Editing a minibinder against a bacterial Smr domain-containing protein

The target was a bacterial Smr domain-containing protein: MEPIELPIDGVLDLHTFHPKDVPDLLTDYFTECVRRNIFSVRIIHGKGKGILKKKVRGCLKRSDLVISFREAPGDAGGWGATLVELRCPG

The starting binder was: QLFEFRDGPVTLNELFERLFEKYGVENSPKVQQIAGLAALKAERKGMTLDEAVDYAYARIKRANQ

The two are predicted to dock like this:
Amino acid sequence: MEPIELPIDGVLDLHTFHPKDVPDLLTDYFTECVRRNIFSVRIIHGKGKGILKKKVRGCLKRSDLVISFREAPGDAGGWGATLVELRCPG
Amino acid sequence: QLFEFRDGPVTLNELFERLFEKYGVENSPKVQQIAGLAALKAERKGMTLDEAVDYAYARIKRANQ
């Protein structure tokens, strides 16, 4: 038996996704993280041209699920990743 | 992983079987993540399995551009 599990571990690598899908992906991922009691999330968007980073941070500013976000420390991706703290319901 | 679609429960394995059957999508870790997140959204929006398969494929196709 080889069941496939969706890995929800608090790290989401957006590097390979199409930018059009990013707002929905973030909402879906954060919703599932909160459901699983995961409130510290690292979003990997890459260092390149900054287009994806800007889009991600725009989404974070608008999200009701997000308490705060900041640049990741160097050992967690640096400015190629953003650390996000999610609102605990209740 | 189980998804509660409008027309009944579906495993992630079954979703991949349908993606392969309909679109020839190869099972890979990247595709699994894309399809899984798409299926979570489809579940929350009350889609059927067939709708979820089409929705997931659209994301997969865009990711491969």

All structures and binding outcomes described here were computational estimates, and none was measured.

The first step combined Leu12→Ile and Asn13→Trp in the binder's first helix. Leu12 lay against target Ile4, while Asn13 touched Pro3 and Ile4 and hydrogen-bonded to the backbone of Glu2 and Ile4. The calculation disfavored the pair, so the starting design remained the baseline. The variant could not be placed reliably. Losing the amide's backbone bonds was a plausible cause, though neither edit was tested alone.

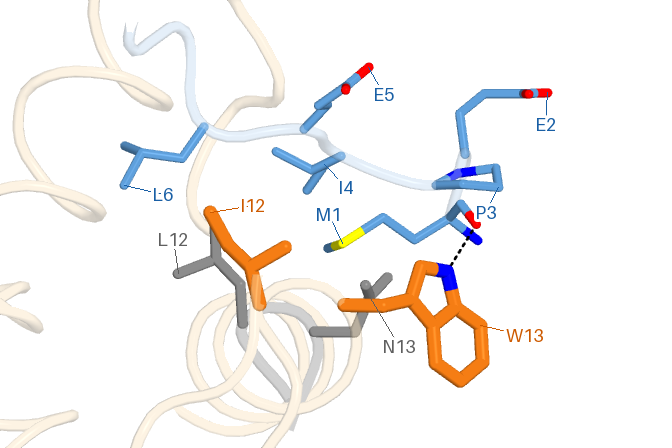
Leu12→Ile and Asn13→Trp, with old side chains in gray, new ones in orange and target Met1 through Leu6 in blue. These views use one predicted model apiece and draw its polar contacts as dashes; some don't hold up in repeat predictions, and the text doesn't count them.

Next came Gln33→Lys in the second helix, where the glutamine rested on target Phe17. Predicted binding was weaker, and the edit was dropped. No dependable binding geometry emerged to show why.

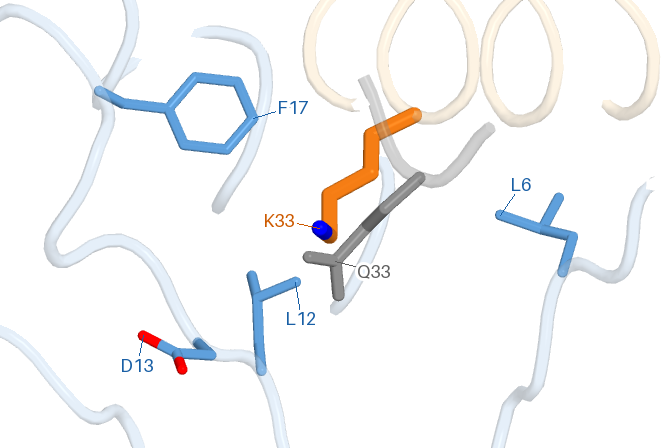
Gln33→Lys near target Asp13 and Phe17.

Step three paired Gln1→Trp with Arg44→Asn. The N-terminal Gln1 hydrogen-bonded to target Ile4, Glu5 and Arg36 and touched Leu6; Arg44, in the second helix, formed a salt bridge with Asp28 and touched Thr31. This variant was disfavored and set aside. Its docking was uncertain, and lost polar contacts at either position could have been responsible.

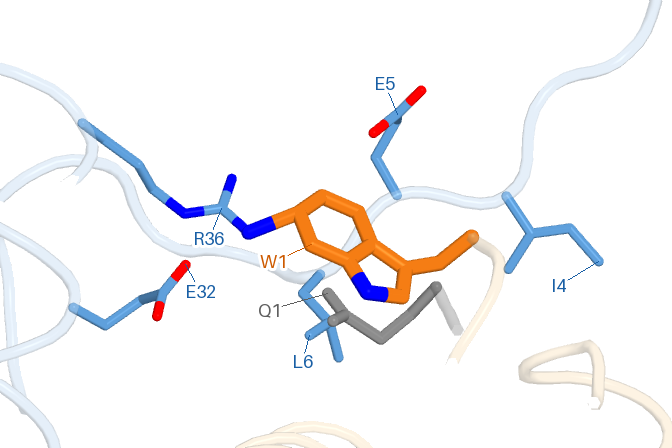
Gln1→Trp with target Ile4, Glu5, Leu6 and Arg36.

Tyr55→Lys replaced a third-helix residue that only grazed target Asp24. Predicted binding was essentially unchanged, and the baseline stood. The lysine found no steady partner, suggesting that a positive charge here had little to offer despite the nearby acid.

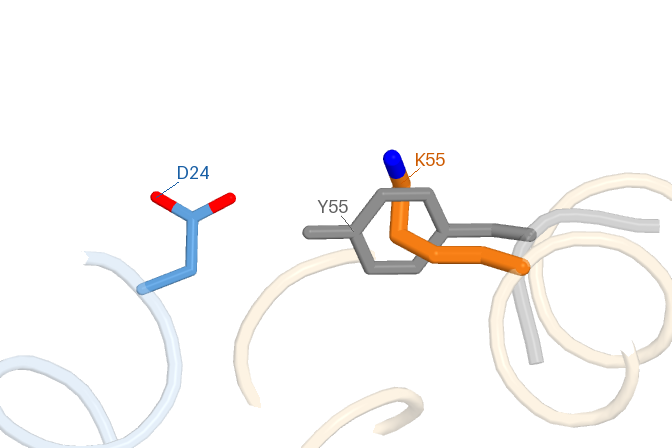
Tyr55→Lys beside target Asp24.

Leu37→Phe changed a second-helix residue seated against target Leu25 and Tyr29. The calculation favored it, and it became the baseline. The ring kept those neighbors and also reached target Leu6, Ile8 and Phe17, probably filling a hydrophobic hollow that leucine had only partly occupied. Elsewhere, binder Gln33 gained a hydrogen bond to target Thr16, and binder Arg59 met Asp21.

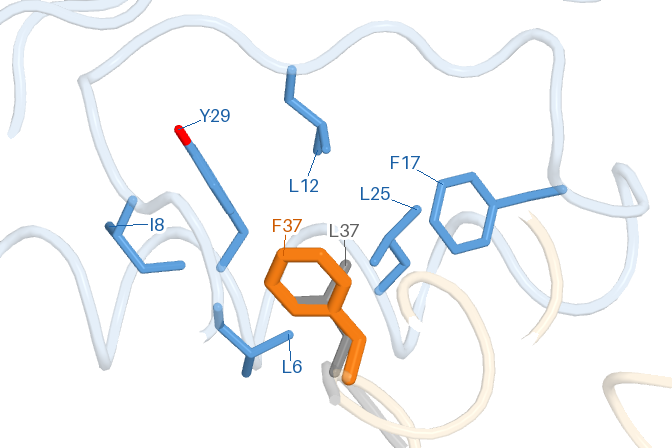
Leu37→Phe among target Leu6, Ile8, Phe17, Leu25 and Tyr29.

In step six, Leu12→Tyr came with Leu40→Val. Leu12 touched target Ile4, and Leu40, in the second helix, lay against Leu6 and Glu32. Predicted binding weakened, and both leucines stayed. The tyrosine spread across target Ile4, Glu5 and Leu6, but the valine scarcely reached its neighbors. Hydrogen bonds to the Ile4 backbone disappeared, as did binder Arg59's salt bridge to Asp28. Either crowding by the ring or a gap beside the valine might have shifted the binder.

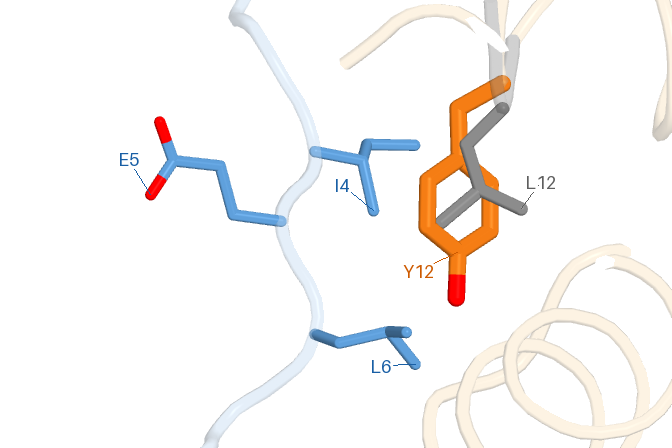
Leu12→Tyr alongside target Ile4, Glu5 and Leu6.

Phe20→Tyr and Lys45→Leu, in the first and second helices, altered residues with no persistent target contact. The calculation was indifferent, and neither was kept. The replacements also stayed clear of the target, which likely explained the result.

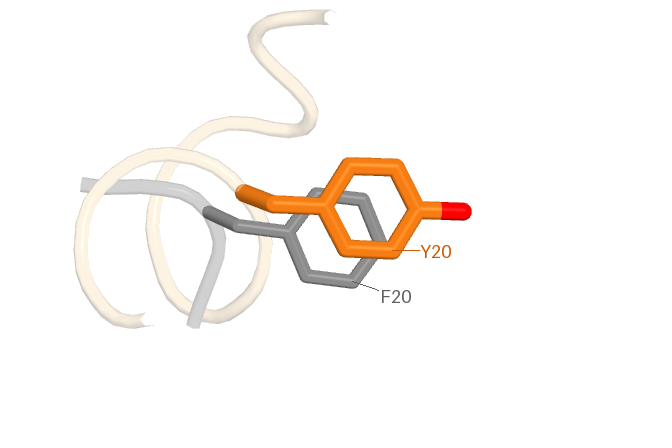
Phe20→Tyr, with no target residue close enough to draw.

Arg62→Asn followed in the third helix. The arginine leaned on target His18 and Lys20, despite the latter's like charge, and formed a salt bridge with Asp21. Predicted binding was far weaker, so Arg62 stayed. No convincing complex was obtained; a short, neutral amide presumably could supply neither the reach nor the charge.

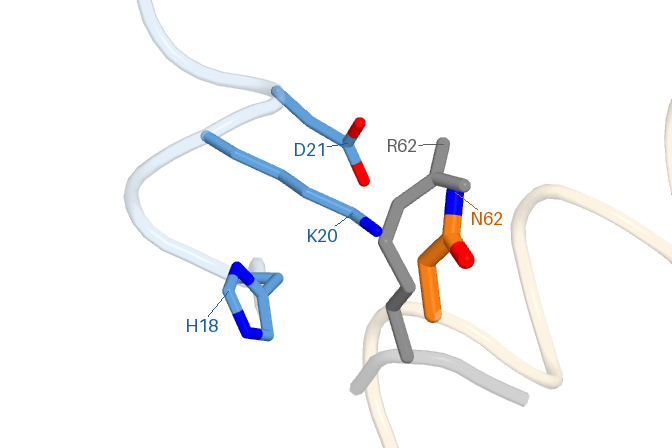
Arg62→Asn with target His18, Lys20 and Asp21.

Phe37→Tyr added a hydroxyl to the ring lying among target Leu6, Ile8, Phe17, Leu25 and Tyr29. It made little difference to predicted binding, and the baseline kept phenylalanine. Tyrosine held the same contacts and added target Leu12, while binder Gln1 lost its backbone bond to Ile4. The hollow appeared to accept either ring.

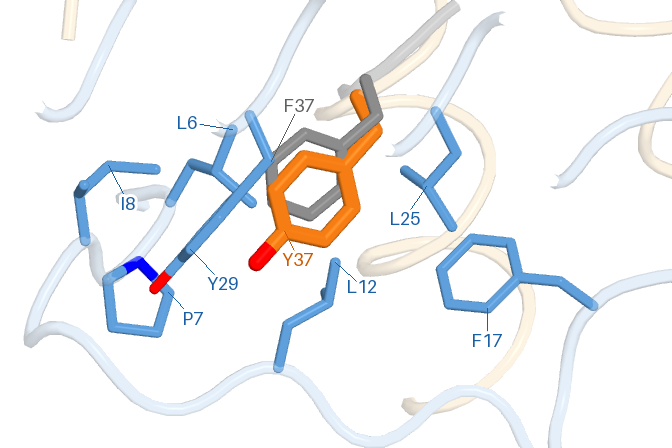
Phe37→Tyr among target Leu6, Leu12, Phe17, Leu25 and Tyr29.

Step ten combined Phe37→Leu, in that same hollow, with Arg44→Ser, where the arginine now only brushed target Asp28 and Thr31. The pair was strongly disfavored and discarded, with no trustworthy placement on the target. Giving up the ring probably contributed, in line with step five, but the serine may have added to the cost.

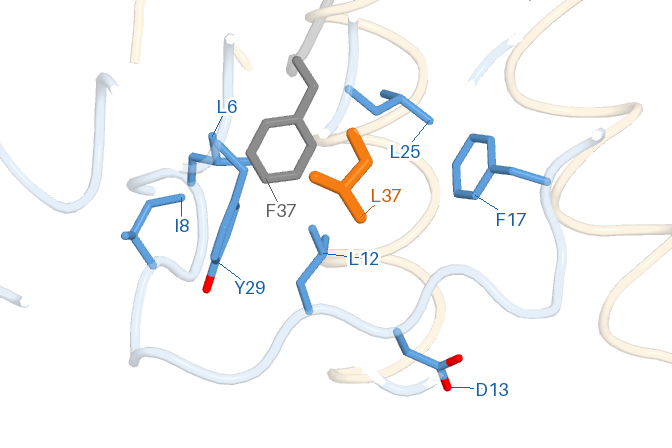
Phe37→Leu with target Leu6, Ile8, Phe17, Leu25 and Tyr29.

Leu12→Asp and Phe16→His changed first-helix residues that both lay against target Ile4. Predicted binding came out weaker, leaving the baseline as it was. Neither new side chain held a contact, and binder Asn13 lost its bonds to the backbone of Glu2 and Ile4. Hydrophobic cover around Ile4 seemed to help hold the target's N-terminal segment in place for hydrogen bonding.

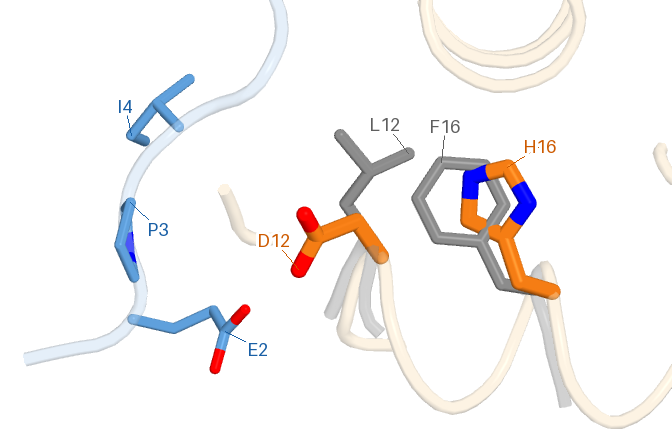
Leu12→Asp and Phe16→His near target Glu2, Pro3 and Ile4.

Step twelve joined Phe20→Ile with Gln33→Lys. Phe20 had no regular partner, while Gln33 touched target Phe17 and hydrogen-bonded to Thr16. The calculation favored the combination, and both edits entered the baseline. Lys33 kept Phe17 but gave up the hydrogen bond. Ile20 just reached target Met1, against which binder Phe16 and Glu17 now settled. Since Lys33 alone had been disfavored earlier, better seating of the target's N-terminus was a possible explanation, but Phe37 had also arrived in between, so the credit could not be assigned.

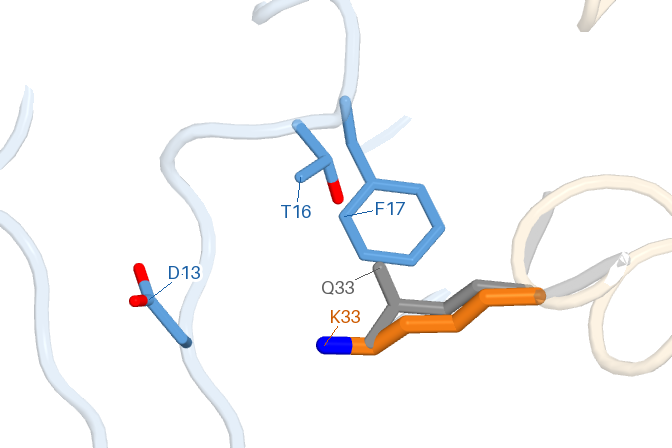
Gln33→Lys with target Asp13, Thr16 and Phe17.

Arg62→Lys exchanged the residue that touched target His18 and paired with Asp21, close to Lys20. The result was much weaker predicted binding, and arginine was retained. As with asparagine, the binder had no well-defined position. Positive charge alone was apparently insufficient, perhaps because the flat guanidinium group could both lie against histidine and engage the carboxylate.

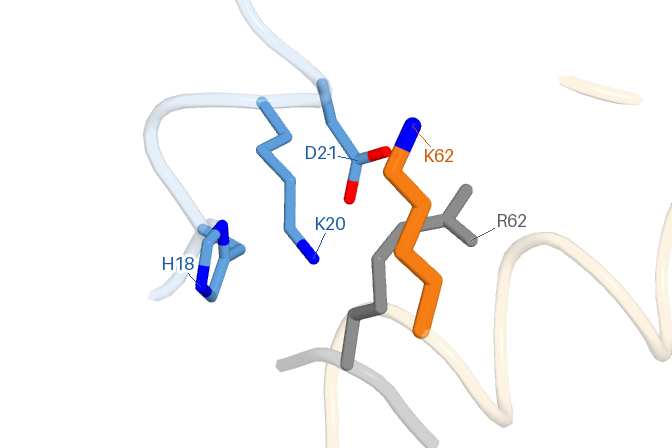
Arg62→Lys beside target His18, Lys20 and Asp21.

Lys41→Ile altered a second-helix residue that touched target Asp24 and Asp28 and formed a salt bridge with the former. The calculation heavily disfavored it, and it was not kept. Isoleucine still touched both acids but offered them no polar partner, a likely penalty. Binder Lys45 picked up Asp24, and Arg59 switched its salt bridge from Asp28 to Asp21, evidently without making up the loss.

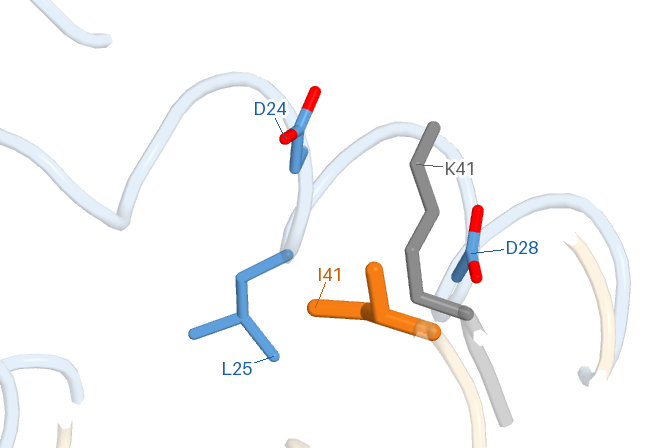
Lys41→Ile with target Asp24, Leu25 and Asp28.

Tyr55→Asp revisited the tyrosine that skimmed target Asp24. Predicted binding was stronger, giving a new baseline. The aspartate itself made no lasting target contact. Elsewhere, binder Gln1 traded target Arg36 for Leu6, binder Leu12 reached Glu5, and Phe37 lost touch with Ile8. These scattered shifts did not clearly explain the gain.

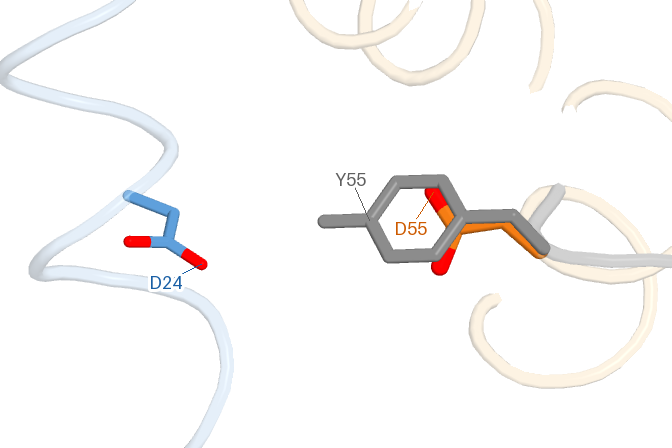
Tyr55→Asp near target Asp24.

Lys30→His changed a second-helix residue resting on target Thr16. It was disfavored, and the lysine stayed. Histidine touched the same threonine, so the contacts left the difference unexplained.

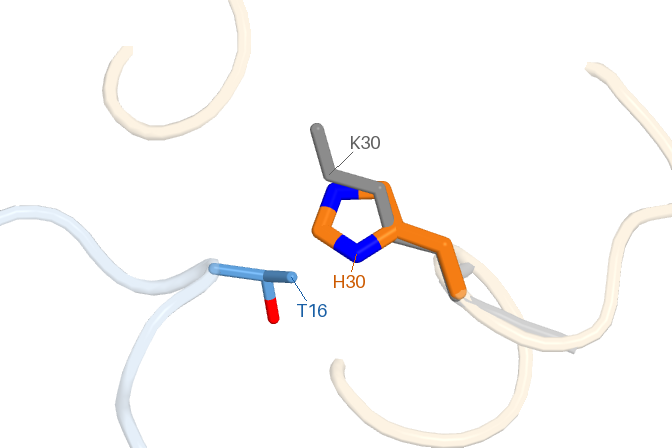
Lys30→His beside target Thr16.

Step seventeen paired Lys41→His with Gly46→Asn. Lys41 had its salt bridge to target Asp24, while Gly46, in the loop after the second helix, had no steady target contact. Predicted binding strengthened, and both edits were carried forward. His41 touched Asp24 and Asp28 and hydrogen-bonded to the latter. Binder Arg59 now bridged to both Asp21 and Asp24, and Arg44 reached Thr27. Unlike isoleucine, histidine could plausibly satisfy one acid while leaving the other to arginine. Asn46 stayed off the target, though an effect through the loop could not be excluded.

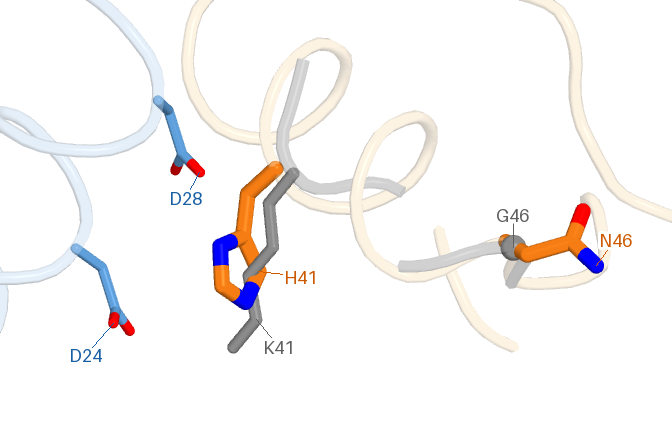
Lys41→His and Gly46→Asn with target Asp24 and Asp28.

The best design overall carried Phe20→Ile, Gln33→Lys, Leu37→Phe, Lys41→His, Gly46→Asn and Tyr55→Asp. Its interface was confidently modelled, and its predicted binding was far stronger than that of the starting design.

Its sequence was: QLFEFRDGPVTLNELFERLIEKYGVENSPKVQKIAGFAALHAERKNMTLDEAVDDAYARIKRANQ

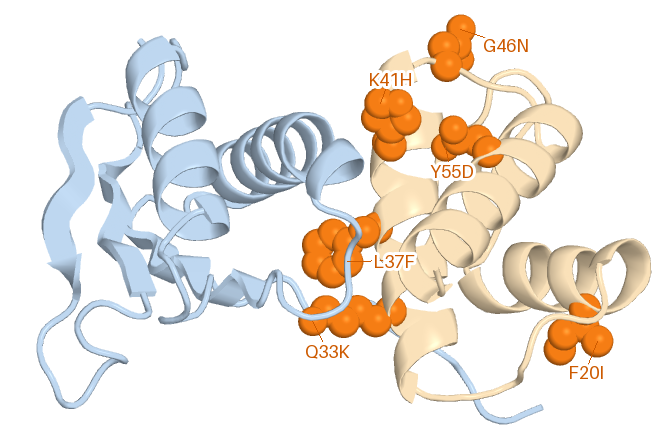
The whole final complex, with the target in pale blue, the binder in pale orange and side chains that differ from the start as orange spheres.

Taken together, the predictions favored an aromatic ring at binder position 37, phenylalanine or tyrosine, in the hollow lined by target Leu6, Phe17, Leu25 and Tyr29. Around it, binder Lys33 and Ile34 covered Phe17, Lys33 also bonded to the Asp13 backbone, and Leu40 met Leu6 and Glu32. At position 30, against target Thr16, lysine was preferred to histidine. Along the target's N-terminal segment, the favored arrangement had the binder's hydrophobic Leu12 and Phe16 on Ile4, with Asn13 hydrogen-bonding to the backbone.

Opposite the acidic row of target Asp21, Asp24 and Asp28, the predictions favored positive charges and hydrogen-bond donors: Arg44, Arg59, a polar residue such as histidine at 41, and specifically arginine at 62. The single edits they most clearly warned against were lysine or asparagine at 62 and a hydrophobic isoleucine at 41. On the less direct evidence of paired edits, they also discouraged polar residues at 12 and 16, a bulky ring at 13, and shorter side chains at 40 and 44.